Antibody variants against the flagellar protein FliT

The target is FliT, a flagellar protein from Pseudomonadota; the sequence used may be a single domain of it. The site is largely helical, mixing polar side chains with hydrophobic patches. All structures and binding outcomes here are model predictions, with no assay behind them.

Target sequence: MNQIFANLNKLENQMQAAFSNQSWDEVEGVDDSINQYCRELMSLVDRGQVDEADAKQAMDNVMALYRSLIELLKSRKDQAGSQLKRLQSEKEAIRQYSRSTFCK

Starting antibody Fv: VH: EVQLQQSGTVLARPGTSVKMSCKASGYTFTYFYMHWVKQRPGQGLEWIGSIDPGDGETNYKQKFKGKAKLTAVTSASTAYMEVNSLTNEDSAVYYCTRQVGQGIPGYWGQGTLVTVSA VL: DIQMTQTTSSLSASLGDRVTIGCRASQDILIFLNWYQQKPDGAVRLLIYYADRLQSGVPSRFSGSGSGTHFSLTISNLEQEDIGTYFCHQSFSLPTTFGSGTKLEIK

Predicted starting complex, target first:
């Protein structure tokens, strides 16, 4: 239970490092892992097995990071379309869940 | 709502130690890192370090290694910082703050004033 | 360590003004720049994180911009409660570091 939040924090740090190093293969792998943990977190929320405020904050952190990284990619002349598409798709899935669950 | 209640003002003698507390409420204590920040009178904010309350792992700014000790008691939802071998340079307000993202202090306690005088 | 520079140490403005506070990083920190407000009584709160994302409960008259090494915080329609000191902060790498602060006063 509490490991999911610690693991998400570590993965966010890894994503920061991957962007800093322009290690796009690592970005893809970290994105897959974040997606897996976010989906598990959503399942825990749906089952009432984690505090909703904590889960919302964790999802907001991922959404904010992804939004900022997406804008950075868009501003670069050598922007790779596949990396942008992956991040946008994952951010939108989290956003839709958050809207339906927390903002009513 | 997230709240961090810090212990009261400390008047201390040089060469002694102080241990201050930060009681957390409104969230699951073990889910988020706790950070500590120092502010000398009339000066800016300086990061001291952080603790993962879930496993006790700590990170310190180099100058505070051996000077500050961060601990947490999960059953009490309370983080602690002990500052040893006090000098006038340790006179400051000390804040605890819960992170909201990697390395980002998000919710702040009211601060603990420590005054060291002979 | 990454140094955060706020060259303006104090700033005086009138109610309703638009105020911009600058911050520079000693190296590229991408978007990992945050802004804090410290009220005169010492209370500190997060305003902006990841350069431009508004923290929950913070008025929309606060906004952030920038990436890389140059960042700014803008306060539109300045209000009396905005008196305080504003710090930029990098969360790109440990140790995280704060700027020296910009004190904002109302004329």
């Amino acid at each position: 239970m509490n490991q999911i939040f610690a693991n998400l924090n570590k993965l966010e740090n890894q994503m920061q490092a991957a962007f800093s190093n322009q290690s796009w293969d690592e970005v893809e792998g970290v994105d897959d892992s974040i997606n897996q943990y976010c989906r598990e977190l959503m399942s825990l929320v749906d089952r009432g097995q984690v505090d909703e405020a904590d889960a919302k904050q964790a999802m907001d952190n991922v959404m904010a990071l992804y939004r900022s990284l997406i804008e950075l990619l868009k501003s670069r002349k050598d922007q790779a379309g596949s990396q942008l598409k992956r991040l946008q798709s994952e951010k939108e899935a989290i956003r839709q869940y958050s809207r339906s669950t927390f903002c009513k | 709502e997230v709240q961090l209640q810090q212990s009261g003002t400390v008047l201390a003698r040089p060469g002694t130690s102080v241990k201050m507390s930060c009681k957390a409420s409104g969230y699951t204590f073990t889910y988020f890192y706790m950070h500590w920040v120092k502010q000398r009178p009339g000066q800016g904010l300086e990061w001291i370090g952080s603790i993962d309350p879930g496993d006790g792992e700590t990170n310190y700014k180099q100058k505070f290694k051996g000077k500050a000790k961060l601990t947490a008691v999960t059953s009490a939802s309370t983080a602690y910082m002990e500052v040893n071998s006090l000098t006038n340079e340790d006179s400051a307000v000390y804040y605890c703050t819960r992170q909201v993202g990697q390395g980002i202090p998000g919710y702040w306690g009211q601060g603990t004033l420590v005054t060291v005088s002979a | 360590d990454i140094q955060m520079t706020q060259t303006t140490s104090s700033l005086s403005a009138s109610l309703g003004d638009r105020v911009t506070i600058g911050c520079r990083a000693s190296q590229d920190i991408l978007i990992f720049l945050n802004w804090y407000q410290q009220k005169p009584d010492g209370a500190v709160r997060l305003l902006i994180y990841y350069a431009d994302r508004l923290q929950s409960g913070v008025p929309s008259r606060f906004s952030g911009s920038g990436s890389g090494t140059h960042f700014s915080l803008t306060i539109s329609n300045l209000e009396q409660e905005d008196i305080g000191t504003y710090f930029c902060h990098q969360s790109f790498s440990l140790p995280t570091t704060f700027g020296s602060g910009t004190k904002l006063e109302i004329k």

H: and L: mark the binder's heavy and light chains, each numbered sequentially, and residues without a prefix are the target's. Every variant is built on the current lead, initially the starting Fv, and compared with it.

Variant 1. This has asparagine in place of H:Gln102 (CDR-H3), which hydrogen-bonds to Asn9 and rests on Asn13, and valine in place of L:Ile31 (CDR-L1), which lies against Ser68. Predicted binding is much stronger, and both mutations enter the current lead. H:Asn102 hydrogen-bonds to Asn9, Asn13 and Gln16, with its backbone engaging Asn9 and Glu12, while L:Val31 meets Leu72 as well as Ser68. The shorter amide may nest better in this polar patch, though the credit belongs to the pair.

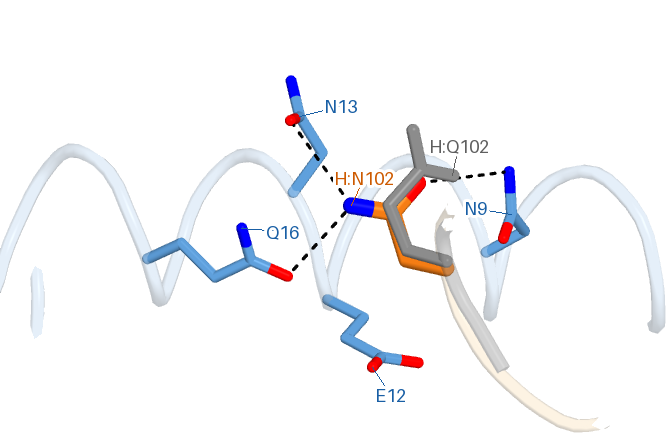
Asparagine in place of H:Gln102 beside Asn9, Glu12, Asn13 and Gln16, with the old side chain gray, the new one orange and the target blue. Each close-up shows one of several predicted models, with close polar atoms joined by dashes; the description keeps to bonds found in a majority of the models.

Variant 2. Arginine goes in place of H:Asn102, amid that polar patch, and asparagine in place of L:Arg53 (CDR-L2), which sits against the like-charged Arg67. The variant is predicted to bind worse and is dropped. L:Asn53 hydrogen-bonds to Arg67, Ser68 and the Ala64 backbone, but H:Arg102 loses Asn9 and Glu12. The bulky guanidinium may fit poorly enough to outweigh the new bonds.

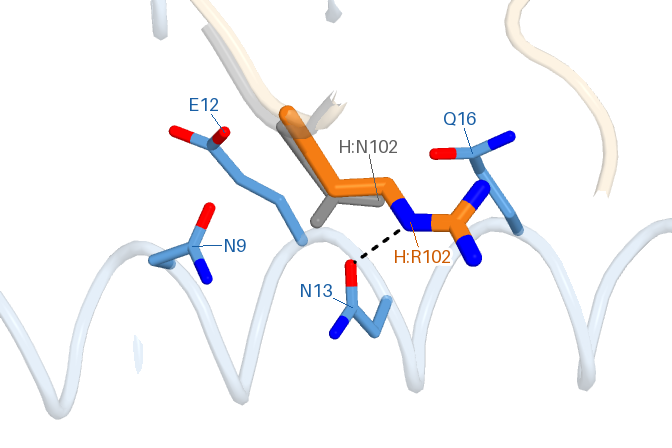
Arginine in place of H:Asn102, with Asn9, Glu12, Asn13 and Gln16.

Variant 3. The mutations are tyrosine in place of H:Phe32 (CDR-H1), which contacts Phe5, Asp54 and Gln57, and aspartate in place of L:Tyr50 (CDR-L2), which hydrogen-bonds to Glu12 and Asn61 and covers Ala64 and Leu65. Predicted affinity is far lower, and no reliable complex emerges. Aspartate would remove a ring and bring negative charge near Glu12, but the added hydroxyl at H:32 could also contribute.

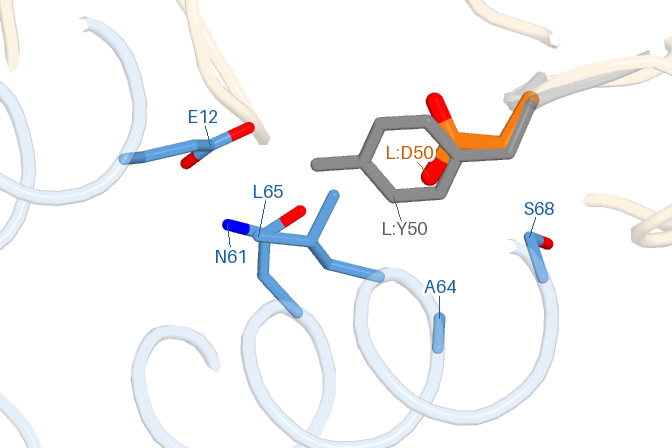
Aspartate in place of L:Tyr50, overlaid on the earlier pose with Glu12, Asn61, Ala64, Leu65 and Ser68.

Variant 4. Here arginine stands in place of H:Tyr31 (CDR-H1), which lies on Asn2, Phe5 and Asp54, and leucine in place of H:Val100 (CDR-H3), which contacts Gln57. The pair is strongly disfavored by the calculation. With the binding geometry uncertain, contacts cannot explain why; lost aromatic packing and crowding at Gln57 are both plausible.

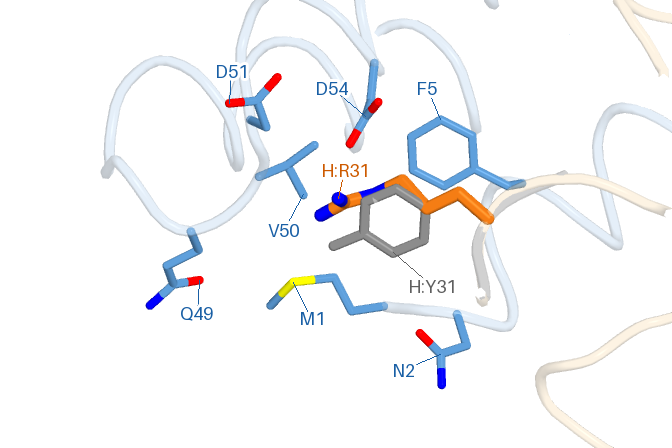
Arginine in place of H:Tyr31, superposed on the earlier pose near Met1, Asn2, Phe5, Val50 and Asp54.

Variant 5. Aspartate goes in place of both H:Tyr31, on Asn2, Phe5 and Asp54, and H:Tyr33, on Asn9. This is expected to reduce affinity. The binder shifts: H:Asp31 keeps Phe5 and bonds to Ala6 backbone to backbone, H:Asp33 only grazes Asn9, and H:Thr28 lets go of Asp54. New salt bridges to Lys10 and Asp54 apparently cannot make up for the lost packing.

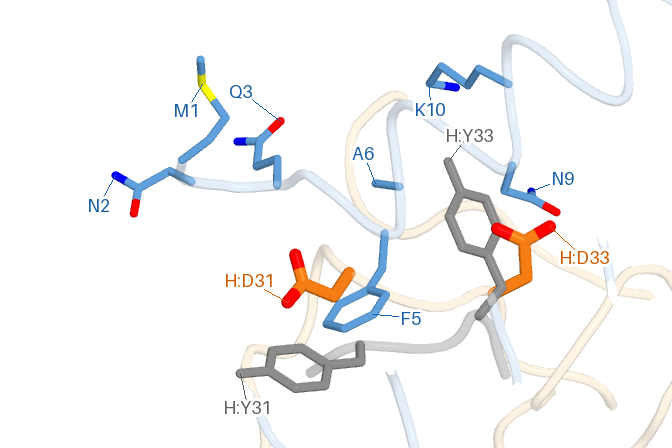
Aspartate in place of H:Tyr31 and H:Tyr33, with Asn2, Phe5, Ala6, Asn9 and Lys10.

Variant 6. Asparagine in place of L:Arg53, next to Arg67, is now paired with glycine in place of L:Phe92 (CDR-L3), which rests on Ser20 and bonds to Gln16 through its backbone. Predicted affinity is higher, and the current lead takes both mutations. L:Asn53 again hydrogen-bonds to Arg67, Ser68 and the Ala64 backbone, L:Tyr50 and L:Asp52 gain bonds to Ser68, and L:Gly92 hardly reaches Gln16. Trading charge repulsion for hydrogen bonds is a likely benefit, although variant 2 shows that it does not prevail with every partner.

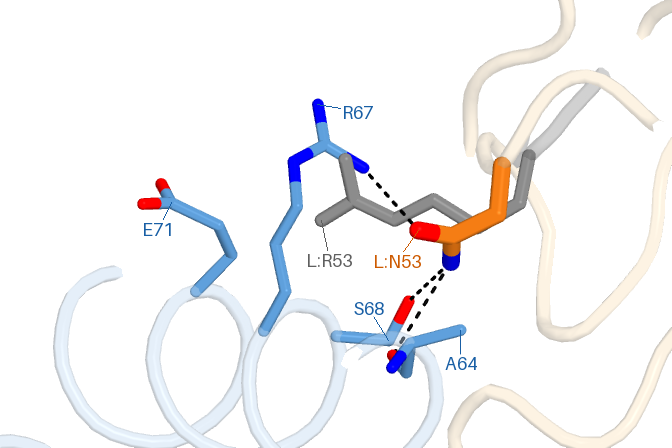
Asparagine in place of L:Arg53, with Ala64, Arg67, Ser68 and Glu71.

Variant 7. This puts methionine in place of H:Tyr31, which spans Met1, Asn2, Phe5, Val50 and Asp54, and proline in place of L:Tyr50, which engages Glu12, Asn61, Ala64, Leu65 and Ser68. Predicted binding is weaker, so the current lead stays. Methionine loses Val50 and Asp54, and proline keeps only Ala64 and the backbone bond to Ser68. Hydrophobic character alone seems a poor substitute for the reach of these tyrosines.

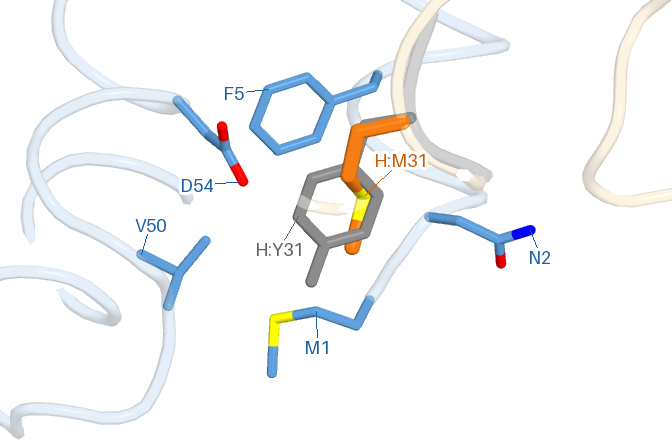
Methionine in place of H:Tyr31, with Met1, Asn2, Phe5, Val50 and Asp54.

Variant 8. Lysine goes in place of H:Asn102, which bonds to Asn9, Glu12 and Gln16, and histidine in place of H:Tyr107 (CDR-H3), at the edge of Gln57. Predicted affinity is about the same, and neither is kept. Histidine remains peripheral. Unlike arginine, lysine preserves the packing on Asn9 and Glu12 and the backbone bond to Glu12, while hydrogen-bonding to Asn13 and Gln16. That may be why it is tolerated.

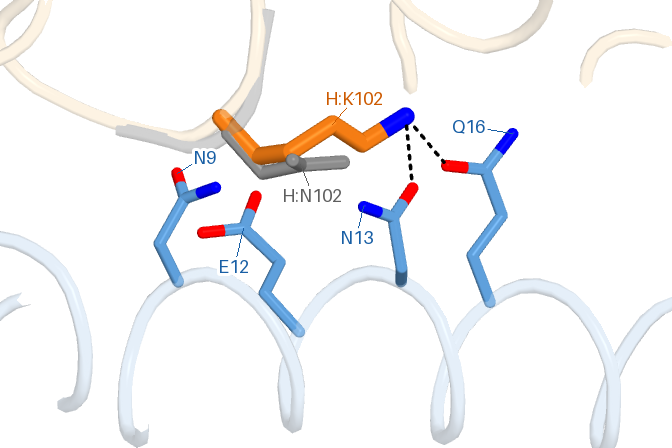
Lysine in place of H:Asn102, with Asn9, Glu12, Asn13 and Gln16.

Variant 9. The mutations are glycine in place of H:Asp52 (CDR-H2), which skims Ala6, and asparagine in place of L:Asp28 (CDR-L1), which forms a salt bridge with Arg76. The calculation shows no clear preference, leaving the current lead unchanged. Neither new residue holds a steady contact. The salt bridge seems to contribute little, as is common for exposed ion pairs.

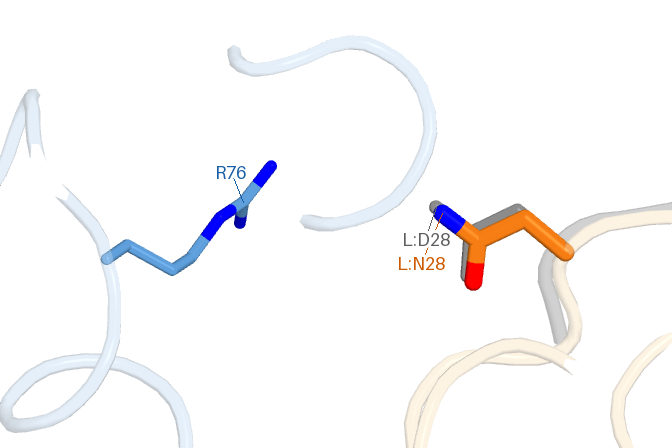
Asparagine in place of L:Asp28, with Arg76.

Variant 10. Alanine stands in place of H:Tyr33, which rests on Asn9, and asparagine in place of L:Gly92, at the fringe of Gln16. Predicted binding is essentially unchanged, and the pair is set aside. Alanine leaves the target, asparagine merely brushes Gln16 and Ser20, and H:Asp55 gains a salt bridge to Lys10. This ring looks dispensable, which points toward H:Tyr31 or the added charges as the problem in variant 5.

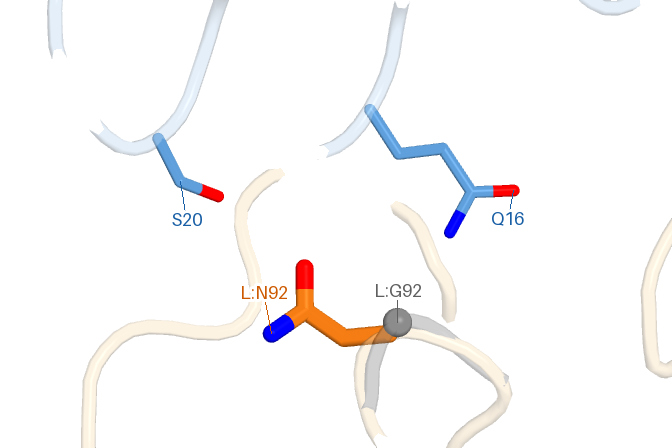
Asparagine in place of L:Gly92, with Gln16 and Ser20.

Variant 11. This has phenylalanine in place of H:Gly101 (CDR-H3), in light contact with Asn9, Glu12 and Asn61, and glutamate in place of L:Gly92, near Gln16. It is predicted to bind worse. The ring settles on Asn61 and glutamate hydrogen-bonds to Ser20, but H:Arg98 loses its bond to Gln57, H:Val100 its packing there, and H:Asn102 its bond to Asn9. The added bulk may disturb CDR-H3, though glutamate cannot be cleared.

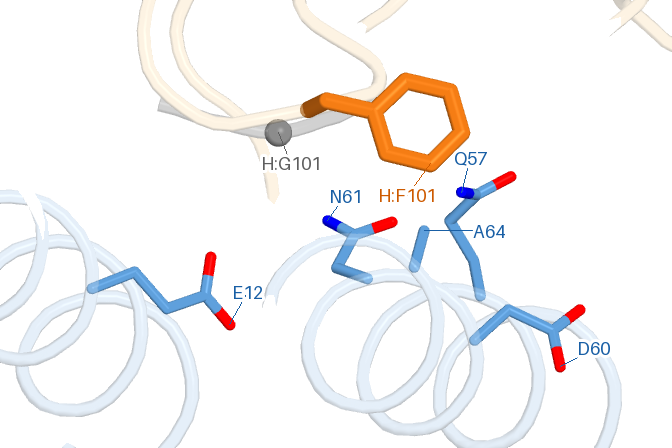
Phenylalanine in place of H:Gly101, with Glu12, Gln57, Asp60, Asn61 and Ala64.

Variant 12. Lysine in place of H:Asn102, in the patch from Asn9 to Gln16, comes with isoleucine in place of L:Leu30 (CDR-L1), which touches Phe19, Ser20 and Leu72. No real change in affinity is expected, and the current lead stands. Lysine again keeps the packing and the bonds to Glu12 and Gln16. Isoleucine gives up Leu72 but retains Phe19 and Ser20, suggesting that either aliphatic shape serves.

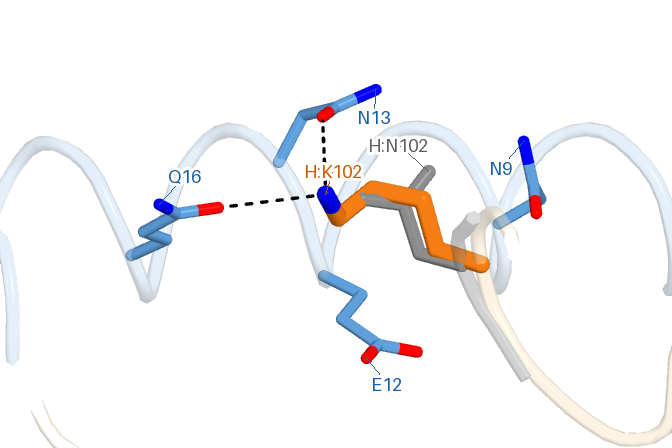
Lysine in place of H:Asn102, shown among Asn9, Glu12, Asn13 and Gln16.

Variant 13. Arginine goes in place of L:Phe32 (CDR-L1), which lies on Gln16 and Leu65, and asparagine in place of L:Tyr50, which extends from Glu12 to Asn61, Ala64, Leu65 and Ser68. Predicted binding is much weaker. The binder moves, arginine makes only glancing contacts, and asparagine keeps just Asn61 and Ala64. Both rings covered Leu65, and polar side chains probably cannot shield that hydrophobic surface as well.

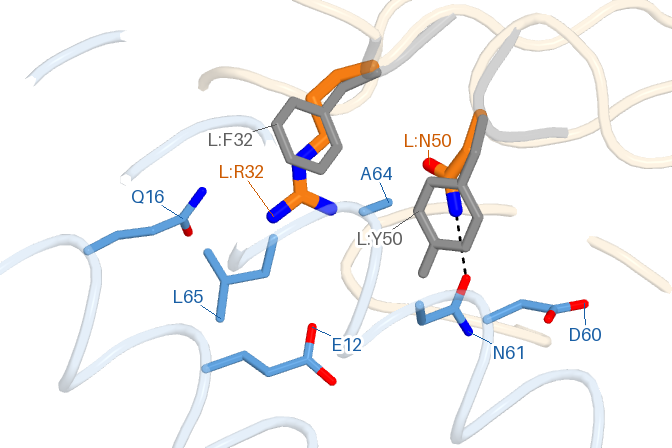
Asparagine in place of L:Tyr50 and arginine in place of L:Phe32, with the old binder laid onto the new pose near Glu12, Gln16, Asn61, Ala64 and Leu65.

Variant 14. Serine goes in place of both H:Tyr33, on Asn9, and H:Val100, on Gln57. Predicted affinity holds roughly level, and neither mutation is adopted. H:Ser33 has no lasting contact, while the H:Ser100 backbone and H:Tyr107 hydrogen-bond to Gln57. These bonds may offset the lost valine packing, and the ring at H:33 again appears optional.

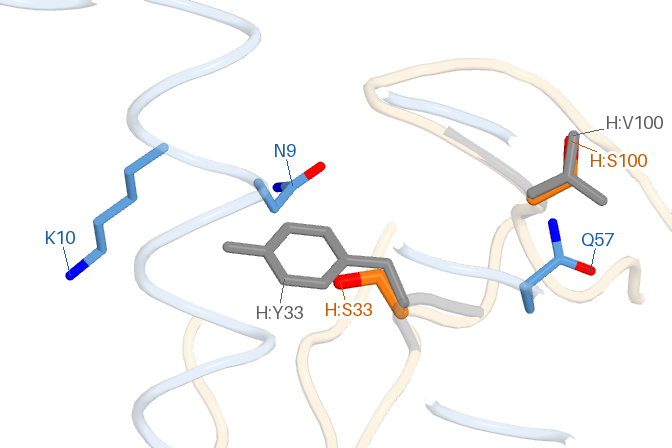
Serine in place of H:Val100 and H:Tyr33, with Asn9, Lys10 and Gln57.

Variant 15. The mutations are threonine in place of H:Gln99 (CDR-H3), which hydrogen-bonds to Asn9, and proline in place of L:Phe32, on Gln16 and Leu65. They are expected to reduce affinity sharply, and the model finds no dependable docking. Threonine may fall short of Asn9, while proline removes the ring and constrains the loop; their effects cannot be separated.

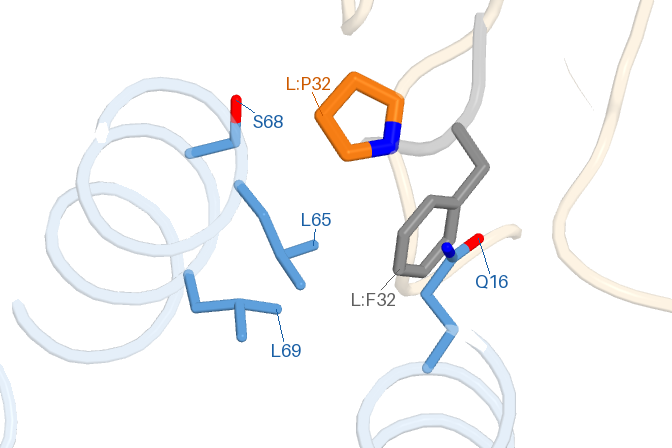
Proline in place of L:Phe32, overlaid on the earlier pose with Gln16, Leu65, Ser68 and Leu69.

Variant 16. Alanine stands in place of L:Val31, which contacts Ser68 and Leu72, and glycine in place of the framework residue L:Tyr49, on Ala64. The variant is predicted to bind about as well and is not kept. Alanine scarcely reaches Ser68 and glycine has no steady contact, but L:Phe32 picks up Leu69 and L:Tyr50 leans on Ser68, perhaps compensating. This tolerance hints that H:Asn102 mattered more in variant 1.

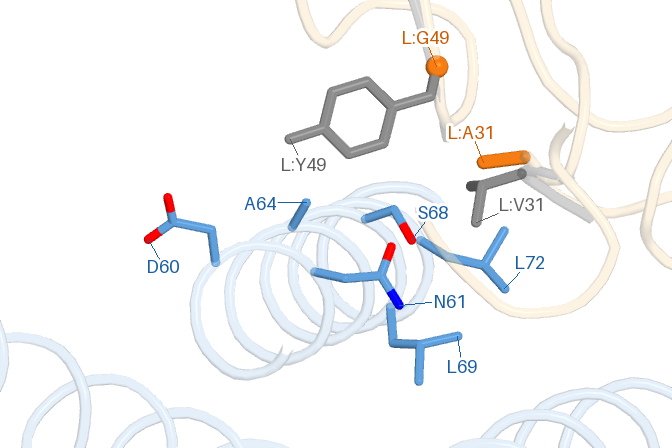
Alanine in place of L:Val31 and glycine in place of L:Tyr49, with Ala64, Ser68, Leu69 and Leu72.

The best design is variant 6, carrying H:Asn102, L:Val31, L:Asn53 and L:Gly92. It is predicted to bind far better than the starting Fv, through a confidently modelled interface.

Final sequence: VH: EVQLQQSGTVLARPGTSVKMSCKASGYTFTYFYMHWVKQRPGQGLEWIGSIDPGDGETNYKQKFKGKAKLTAVTSASTAYMEVNSLTNEDSAVYYCTRQVGNGIPGYWGQGTLVTVSA VL: DIQMTQTTSSLSASLGDRVTIGCRASQDILVFLNWYQQKPDGAVRLLIYYADNLQSGVPSRFSGSGSGTHFSLTISNLEQEDIGTYFCHQSGSLPTTFGSGTKLEIK

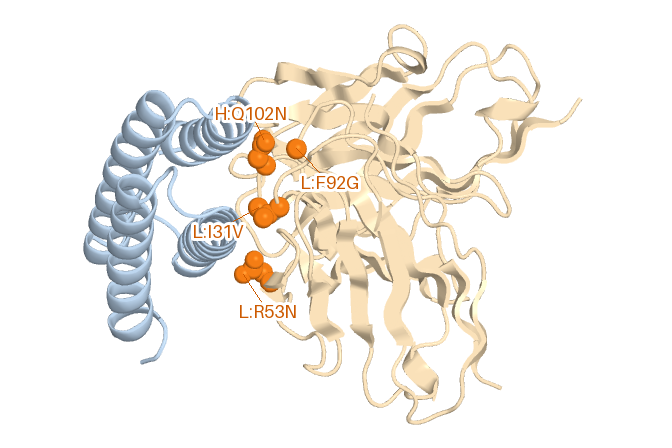
The final complex, with the target pale blue, the binder pale orange and side chains that differ from the start as orange spheres.

Because mutations come in pairs, the role of each position is an inference. The predictions favor aromatic cover in two places: H:Tyr31 and H:Phe32 over Phe5 and Asp54, and L:Phe32 and L:Tyr50 over Leu65, with the latter also bonding to Glu12 and Asn61. Every variant that alters one of these rings is disfavored. In CDR-H3 they favor H:Gln99 toward Asn9, glycine at H:101, and asparagine at H:102, where lysine appears comparable. Opposite Arg67, they favor a neutral hydrogen-bonding side chain such as L:Asn53.

The calculation tolerates small residues at H:33, H:52, H:100, L:31, L:49 and L:92, isoleucine at L:30, and loss of the Arg76 salt bridge. It argues against trading the central rings for charged residues or proline, and against adding bulk at H:100 or H:101 or arginine at H:102.